Editing a nanobody against the squalestatin tetraketide synthase carrier domain

The starting design is a nanobody (VHH) that sits against the carrier domain of squalestatin tetraketide synthase from Phoma sp., using all three CDR loops and part of its framework.

Target sequence: EAIDVVGRAITAKLATMFLIAAESIIASKSLSEYGVDSLVAVELRNWLAAQLSSDVSVFDVTQSQSLTALATTVATKS

Starting nanobody: QVQLVESGGGLVQAGGSLRLSCAASGSSGRISAMGWYRQAPGKQRELVAAIQSGGITNYADSVKGRFTLSRDNAKNTVYLQMNSLKPEDTAVYYCNVYARGNYWGQGTQVTVSS

Predicted complex (target, then binder):
Amino acid sequence: EAIDVVGRAITAKLATMFLIAAESIIASKSLSEYGVDSLVAVELRNWLAAQLSSDVSVFDVTQSQSLTALATTVATKS
Amino acid sequence: QVQLVESGGGLVQAGGSLRLSCAASGSSGRISAMGWYRQAPGKQRELVAAIQSGGITNYADSVKGRFTLSRDNAKNTVYLQMNSLKPEDTAVYYCNVYARGNYWGQGTQVTVSS
Repeated sequence: EAIDVVGRAITAKLATMFLIAAESIIASKSLSEYGVDSLVAVELRNWLAAQLSSDVSVFDVTQSQSLTALATTVATKS
Repeated sequence: QVQLVESGGGLVQAGGSLRLSCAASGSSGRISAMGWYRQAPGKQRELVAAIQSGGITNYADSVKGRFTLSRDNAKNTVYLQMNSLKPEDTAVYYCNVYARGNYWGQGTQVTVSS
């Protein structure tokens, strides 16, 4: 489904940005636990717009309670 | 554009130590993570150790307690101190830096003889 596809894409992107194993990324944990700060959030938001055609804001990225929540928002706004 | 300069590989006996370094230069934006991967013949490239810009450090289970990653932020340089080396640590070690994309070093051979 769309949320699962988006979730896997975001997981892969985070793994490459932070040099961590994709398997270690837990969907229910907040993005800040993986080191997403305001600068990384801007880069992630730009990537979401360019690659997934999603009109999320930087606020959407930084305030999401979990990867699952972000994936839901991204899918809704694409 | 990020340029990576790797050094420190070589041949060492089991139980010995090596220190790898990787210096990043250029202007591709803020570096969000730096670290090391390794690839042994016939195996997939695997993460060894990485440090994020916020200071969070991750190690592969197989190297915990033996390898220590440190960073000099002023020089955009990471160091991998490899102690108690084992023959199974033999691999090409690649530096990787994330800065608006992943940048890879050319790799440095580490060979641990028994």

Numbering runs sequentially along each chain and follows no antibody scheme. Target Leu19, in a loop, is surrounded by binder Ala33, Tyr37, Leu47, Ala50 and Asn96. Binder Ser32, Gln52 and Asn102 hydrogen-bond to the backbone of the helix just before that loop. Binder Tyr98 reaches target Lys13 and Glu43, while binder Arg30 forms a salt bridge with target Asp37.

All structures here are computer models, and all outcomes are predicted from them rather than measured. Each step edits the best design so far, called the reference, and is compared with it.

1. Q52R changes a CDR2 glutamine that rests on target Phe18 and hydrogen-bonds to its backbone. Predicted binding is improved, and the variant becomes the reference. Arg52 still lies against Phe18, adds contact with target Ile20 and bonds to the backbone of target Tyr34 instead. Its greater length probably lets it combine packing with a more distant hydrogen bond.

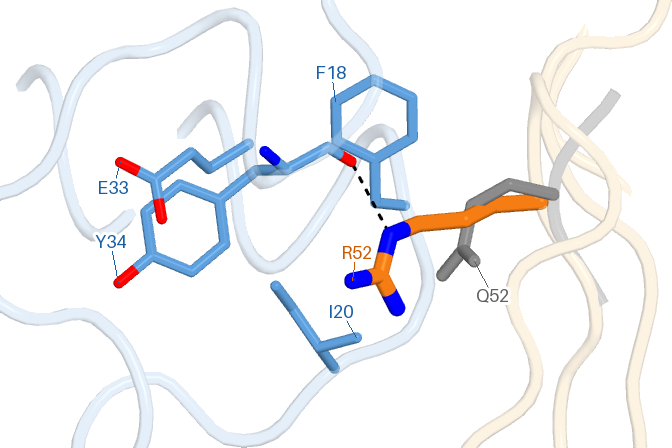
Q52R, with the old side chain in gray, the new one in orange and target Phe18, Ile20, Glu33 and Tyr34 in blue. Here and below, any dashes link polar atoms that lie close in one sampled model; the discussion ignores those that don't recur across predictions.

2. R30E/N58S alters CDR1 Arg30, which pairs with target Asp37 and touches Leu39, and CDR2 Asn58, which bonds to the backbone of target Leu19. The variant ranks lower and is dropped. Both new residues only graze the target, and binder Ser32 loses its hydrogen bond. Repulsion between Glu30 and Asp37 may contribute, as may the missing bonds.

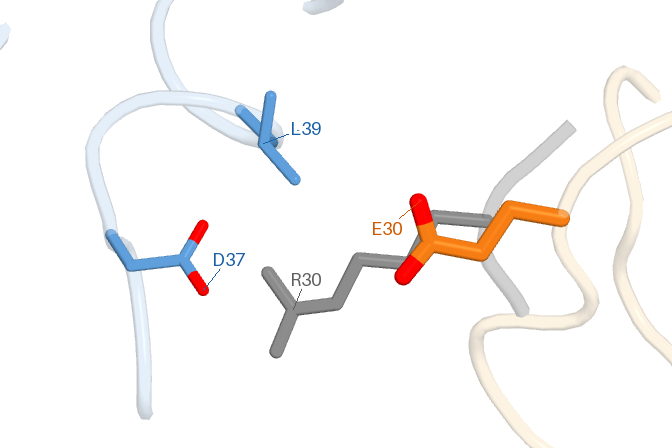
R30E beside target Asp37 and Leu39.

3. A33S/R52Q edits CDR1 Ala33, which lies against target Phe18 and Leu19, and reverts the arginine that reaches target Ile20 and Tyr34. This is a poorer predicted binder, so the reference stands. Ser33 bonds to the backbone of target Met17 and Gln52 to that of Phe18, but binder Ser32 and Asn102 lose their bonds. Given step 1, the reversion alone could explain the decline.

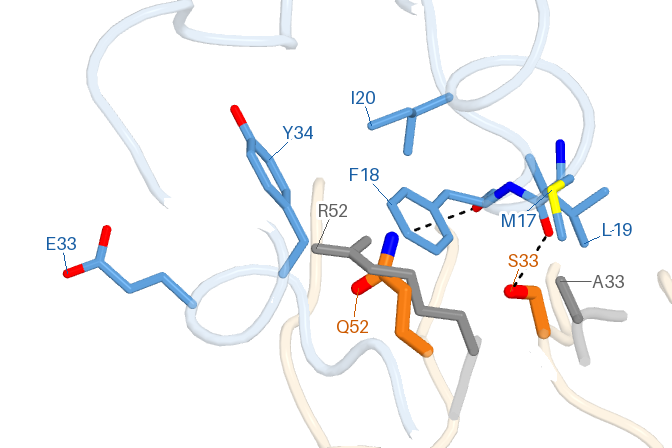
A33S/R52Q with target Met17, Phe18, Leu19, Ile20 and Tyr34.

4. R52M/R100K replaces Arg52, with its bond to target Tyr34, and CDR3 Arg100, which only brushes target Glu43. Predicted binding is greatly reduced, and neither edit is kept. The variant cannot be placed reliably on the target. Methionine's inability to donate a side-chain hydrogen bond is a plausible cause, though the two edits are not separated.

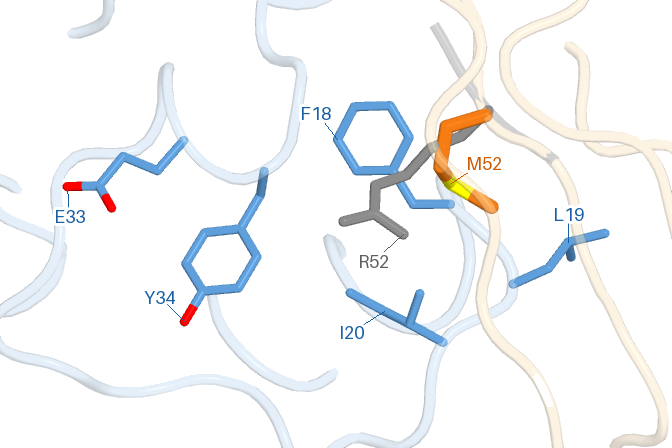
R52M laid onto the reference pose, near target Phe18, Ile20 and Tyr34.

5. R52S/I56Y changes the same Arg52 along with CDR2 Ile56, which skims target Glu33, Tyr34 and Gly35. The design ranks far lower and is set aside. Its binding position is uncertain, but serine is probably too short to make arginine's contacts, and the tyrosine ring may be hard to accommodate.

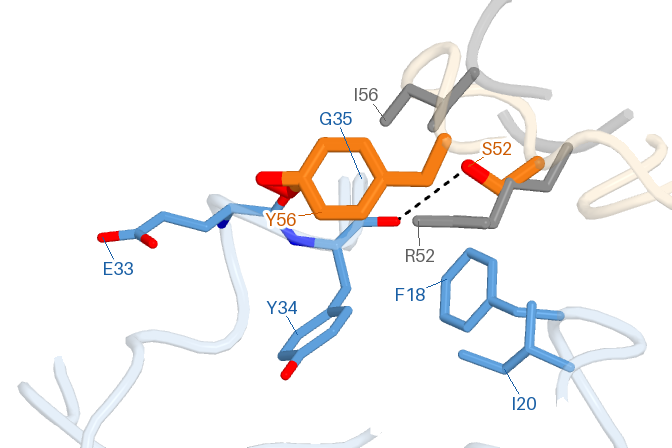
R52S/I56Y with target Phe18, Ile20, Glu33, Tyr34 and Gly35.

6. R30L/Y98R replaces the salt-bridge partner of target Asp37 and also CDR3 Tyr98, which hydrogen-bonds to target Lys13 and Glu43 while lying over Thr16 and Met17. The result is expected to be a much weaker binder and is discarded. No dependable model of the complex emerges. Arg98 would trade a flat ring for a positive charge near Lys13, which may matter alongside the change at position 30.

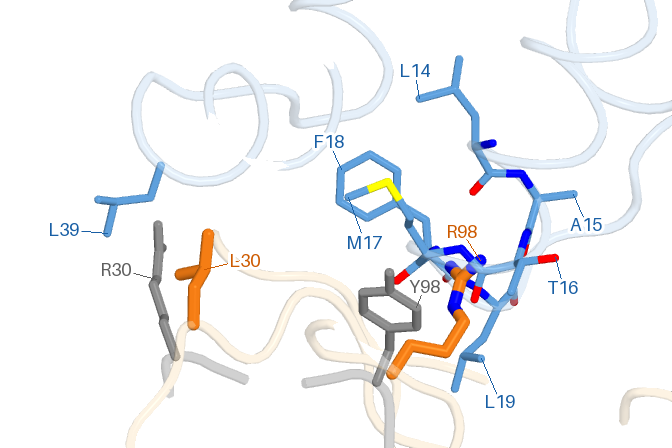
R30L/Y98R overlaid on the reference pose, with target Thr16, Met17, Leu19 and Leu39.

7. G54H adds a side chain to a CDR2 glycine that has no consistent target contact. Predicted binding is reduced, so glycine stays. His54 does settle against target Gly35, and the contacts therefore do not explain the loss. The loop may prefer a backbone shape that glycine adopts more easily.

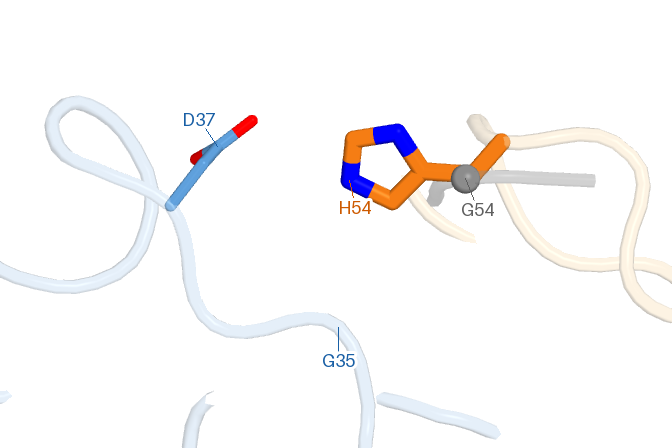
G54H next to target Gly35 and Asp37.

8. A33V/N58R enlarges Ala33, beside target Phe18 and Leu19, and Asn58, which bonds to the Leu19 backbone. The pair ranks far lower and is not retained. There is no trustworthy structure to inspect. Branched valine may crowd a space suited to a methyl group, or arginine may fail to reproduce asparagine's bond.

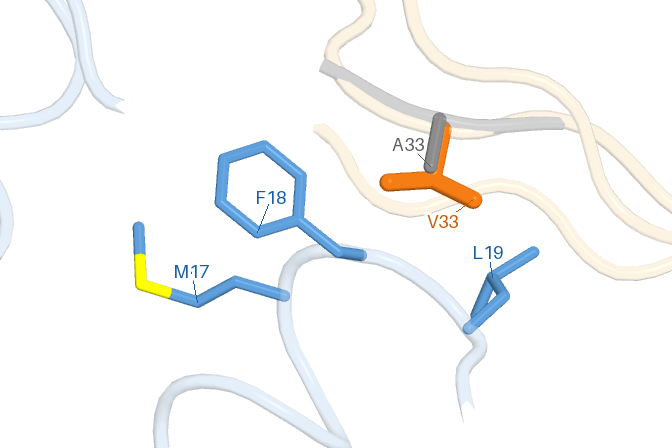
A33V placed on the reference pose, with target Met17, Phe18 and Leu19.

9. A33Y/Y98F puts a ring at the alanine facing target Phe18 and Leu19, and removes the tyrosine hydroxyl directed at target Lys13 and Glu43. The variant is a much poorer predicted binder and is dropped. Its placement is unresolved. Crowding at position 33 or missing hydrogen bonds at position 98 could each be responsible, so the hydroxyl's own value remains open.

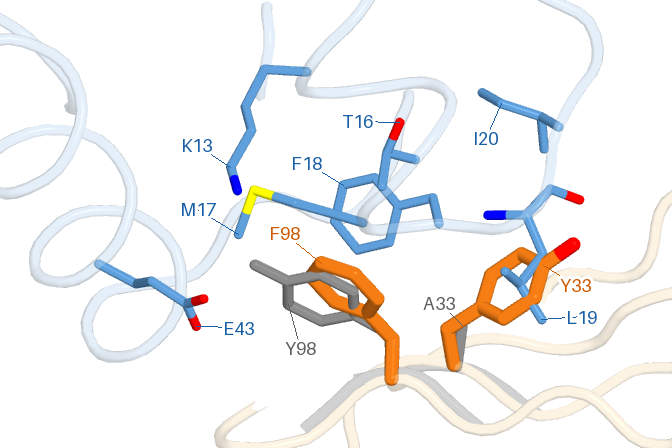
A33Y/Y98F laid onto the reference pose, among target Lys13, Phe18, Leu19 and Glu43.

10. G35D changes the binder's Gly35, a CDR1 residue in faint contact with target Leu19. Predicted binding is sharply reduced, and glycine is kept. The models give no reliable arrangement. Aspartate probably brings both bulk and a poorly solvated charge into the nonpolar space around Leu19.

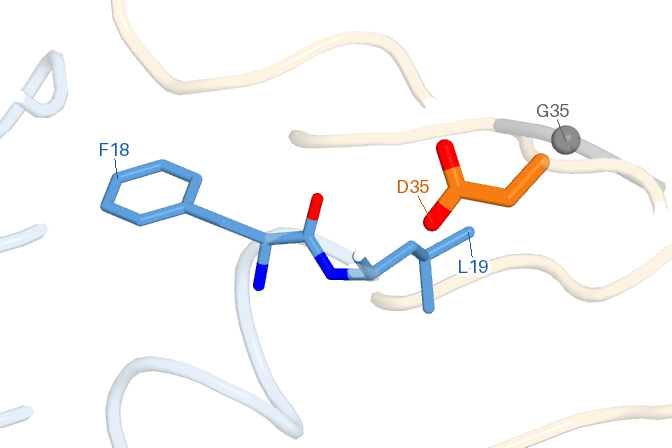
Binder edit G35D on the reference pose, beside target Phe18 and Leu19.

11. Y98T exchanges the tyrosine spanning target Lys13, Thr16, Met17 and Glu43 for threonine. This single edit ranks far lower and is rejected. The new contacts cannot be read with confidence. Threonine has a hydroxyl too, but presumably lacks the reach to form the same bonds and the broad face to cover the helix.

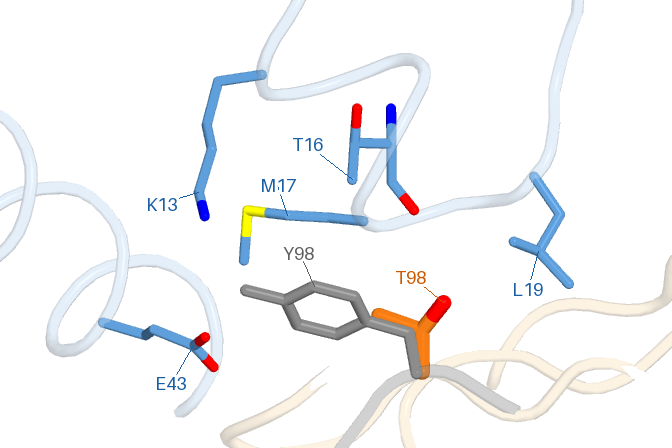
Y98T overlaid on the reference pose, with target Lys13, Thr16, Met17 and Glu43.

12. R52E/G101A reverses the charge of Arg52, which meets target Phe18, Ile20 and Tyr34, and adds a methyl to CDR3 Gly101, at the fringe of target Glu43. A much weaker binder is expected, and the reference holds. No clear binding mode appears. Glutamate cannot donate a bond to a backbone carbonyl and may be repelled by nearby target Glu33, while alanine might also disturb CDR3.

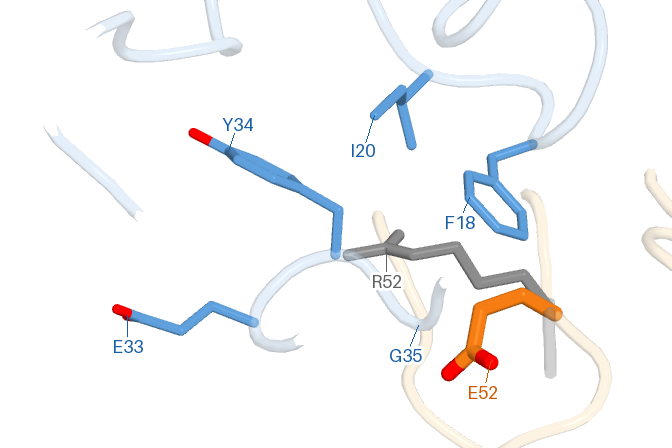
R52E placed on the reference pose, near target Phe18, Ile20, Glu33 and Tyr34.

13. R30W/S32I changes two CDR1 residues: Arg30, which contacts target Asp37 and Leu39, and Ser32, which touches target Phe18 and bonds to the Met17 backbone. The variant ranks higher and becomes the reference. Trp30 rests on Leu39, and Ile32 nestles among target Met17, Phe18, Leu39, Val40 and Glu43. Contact with target Ile20 passes from binder Arg52 to Asn58, and binder Asn102 loses its bond to target Thr16. Covering a largely nonpolar patch seems to outweigh the lost polar contacts, though neither edit can be credited alone.

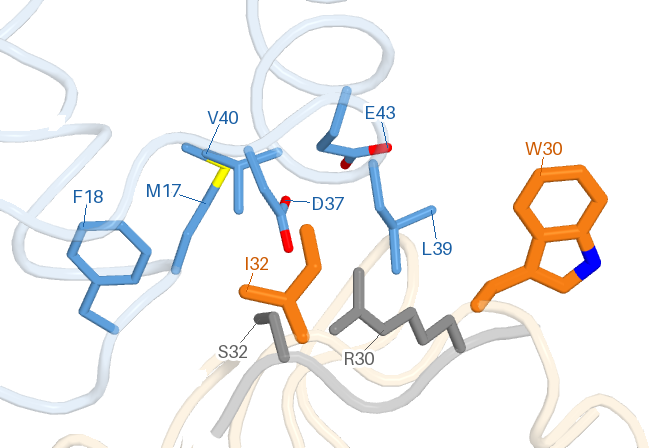
R30W/S32I with target Met17, Phe18, Asp37, Leu39, Val40 and Glu43.

14. N96S/Y98I edits CDR3 at Asn96, which leans on target Leu19, and at Tyr98, the partner of target Lys13 and Glu43. Predicted binding is greatly reduced, and both edits are left behind. The complex is poorly defined. Isoleucine offers neither ring nor hydroxyl, and step 11 suggests that losing tyrosine could be enough, whatever serine does.

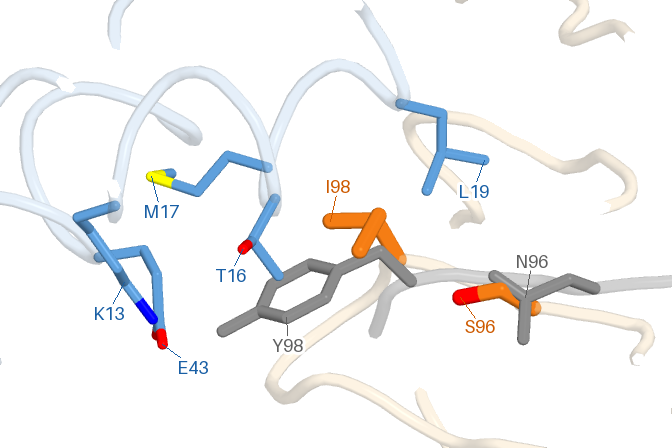
N96S/Y98I with target Lys13, Thr16, Met17, Leu19 and Glu43.

15. Y98K puts lysine where tyrosine covers target Thr16 and Met17 and bonds to Lys13 and Glu43. The design is a far poorer predicted binder, so tyrosine remains. No convincing pose is found. Lysine could in principle pair with Glu43, but it probably cannot replace the ring's packing and may be repelled by Lys13.

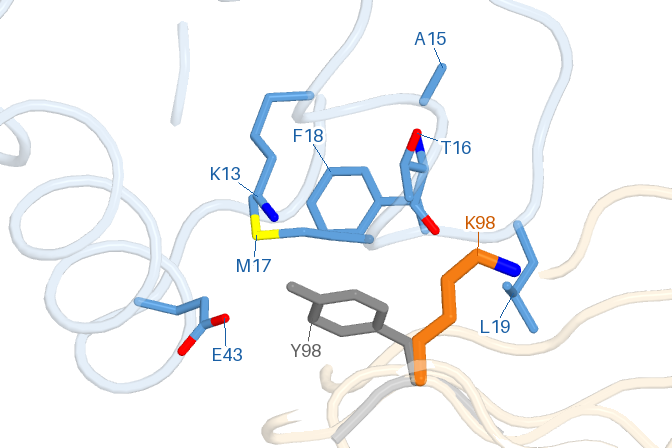
Y98K laid onto the reference pose, with target Lys13, Thr16, Met17 and Glu43.

16. I32K introduces a charge at the isoleucine surrounded by target Met17, Phe18, Leu39, Val40 and Glu43. It ranks far lower and is not carried forward. Although the geometry is uncertain, stripping water from lysine among these mostly nonpolar neighbors likely costs more than any attraction to Glu43 returns.

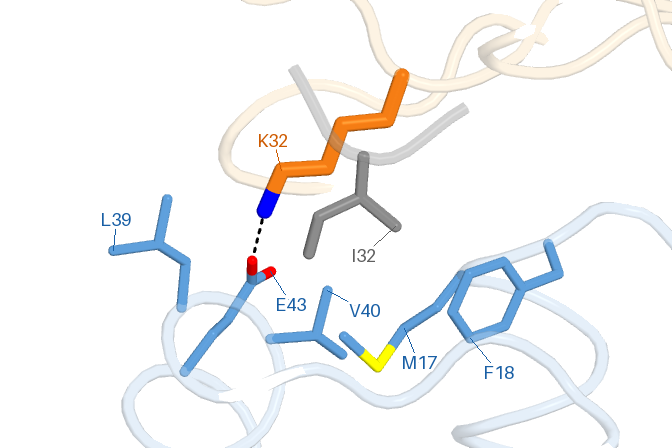
I32K among target Met17, Phe18, Leu39, Val40 and Glu43.

17. I32T/M34L places a smaller residue in that same patch and changes CDR1 Met34, which only grazes target Leu19. Predicted binding is essentially unchanged, and the reference keeps Ile32 and Met34. Thr32 packs only against target Phe18, while Leu34 remains marginal. Isoleucine's wider contacts may thus be dispensable, with an uncharged, branched side chain sufficing, unless Leu34 offsets a loss.

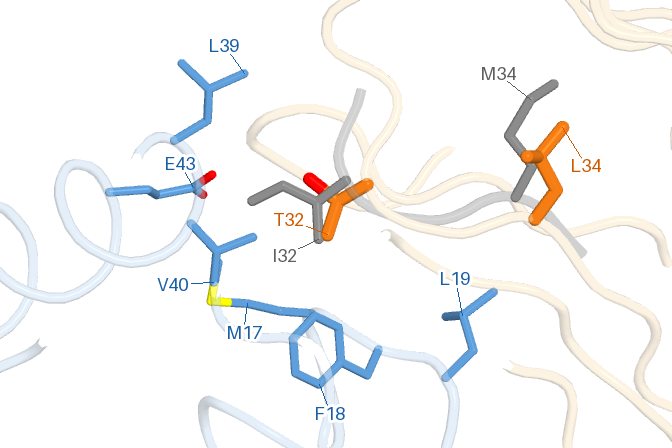
I32T/M34L with target Met17, Phe18, Leu19, Leu39, Val40 and Glu43.

18. N96I/N102K replaces two CDR3 asparagines: Asn96 against target Leu19, and Asn102, now only lightly touching target Thr16 and Leu19. The variant is expected to be a stronger binder and becomes the reference. Ile96, Lys102 and binder Tyr98 all press on Leu19, and framework Tyr37 gains a hydrogen bond to its backbone. Isoleucine and the hydrocarbon stem of lysine plausibly enclose the leucine better, but their separate contributions are unknown.

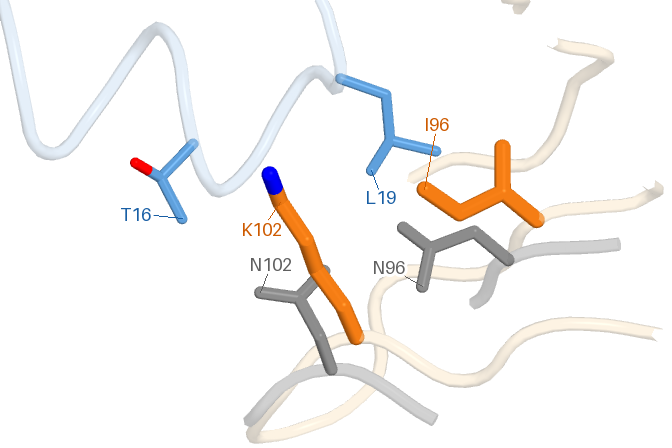
N96I/N102K beside target Thr16 and Leu19.

19. W30L/R52F changes Trp30, on target Leu39, and Arg52, which lies on target Phe18 and bonds to the Tyr34 backbone. Predicted binding is much reduced, and neither edit is adopted. The variant has no dependable modelled position. Phenylalanine cannot supply arginine's hydrogen bond and leucine offers less surface than tryptophan, so either may contribute.

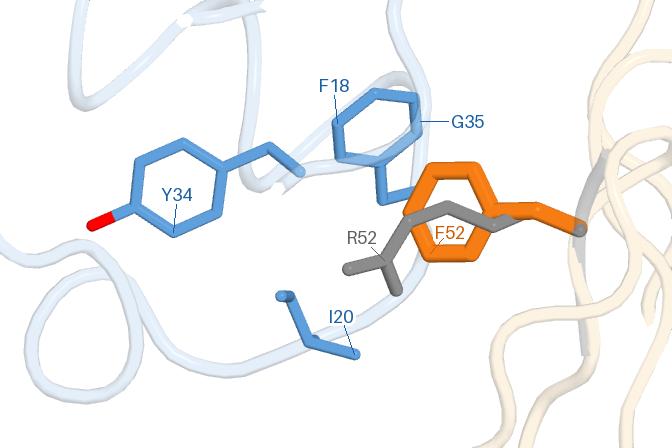
R52F overlaid on the reference pose, near target Phe18, Ile20, Tyr34 and Gly35.

The best design overall comes from step 18. It carries R30W/S32I/Q52R/N96I/N102K, ranks far higher than the start and has a confidently predicted interface.

Final nanobody: QVQLVESGGGLVQAGGSLRLSCAASGSSGWIIAMGWYRQAPGKQRELVAAIRSGGITNYADSVKGRFTLSRDNAKNTVYLQMNSLKPEDTAVYYCIVYARGKYWGQGTQVTVSS

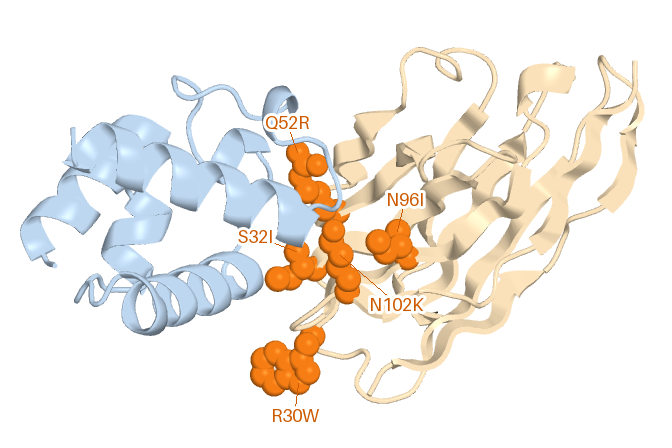
The whole final complex, with the target in pale blue, the binder in pale orange and side chains that differ from the start as orange spheres.

Against this target, the predictions favor a binder that encloses target Leu19 in hydrocarbon, here from binder Ala33, Ala50, Ile96, Tyr98 and Lys102, while binder Tyr37 bonds to its backbone. They also favor covering the patch around target Met17, Phe18, Leu39 and Val40, with tryptophan at binder position 30 and an uncharged, branched residue at 32. The salt bridge to target Asp37 appears dispensable, and in the final model binder Ser53 hydrogen-bonds to that residue.

Two binder positions favor side chains that both pack and hydrogen-bond. Tyrosine at 98 covers the target helix while bonding to target Lys13 and Glu43, and every variant without it ranks far lower. Arginine at 52 lies along target Phe18 and reaches the Tyr34 backbone, though only its advantage over glutamine is tested in isolation.

The predictions argue against lysine at binder position 32, aspartate at 35 and histidine at 54. Less certainly, because the edits come in pairs, they also disfavor bulk at 33 and acidic residues at 30 or 52, both of which face a target surface that already carries negative charge.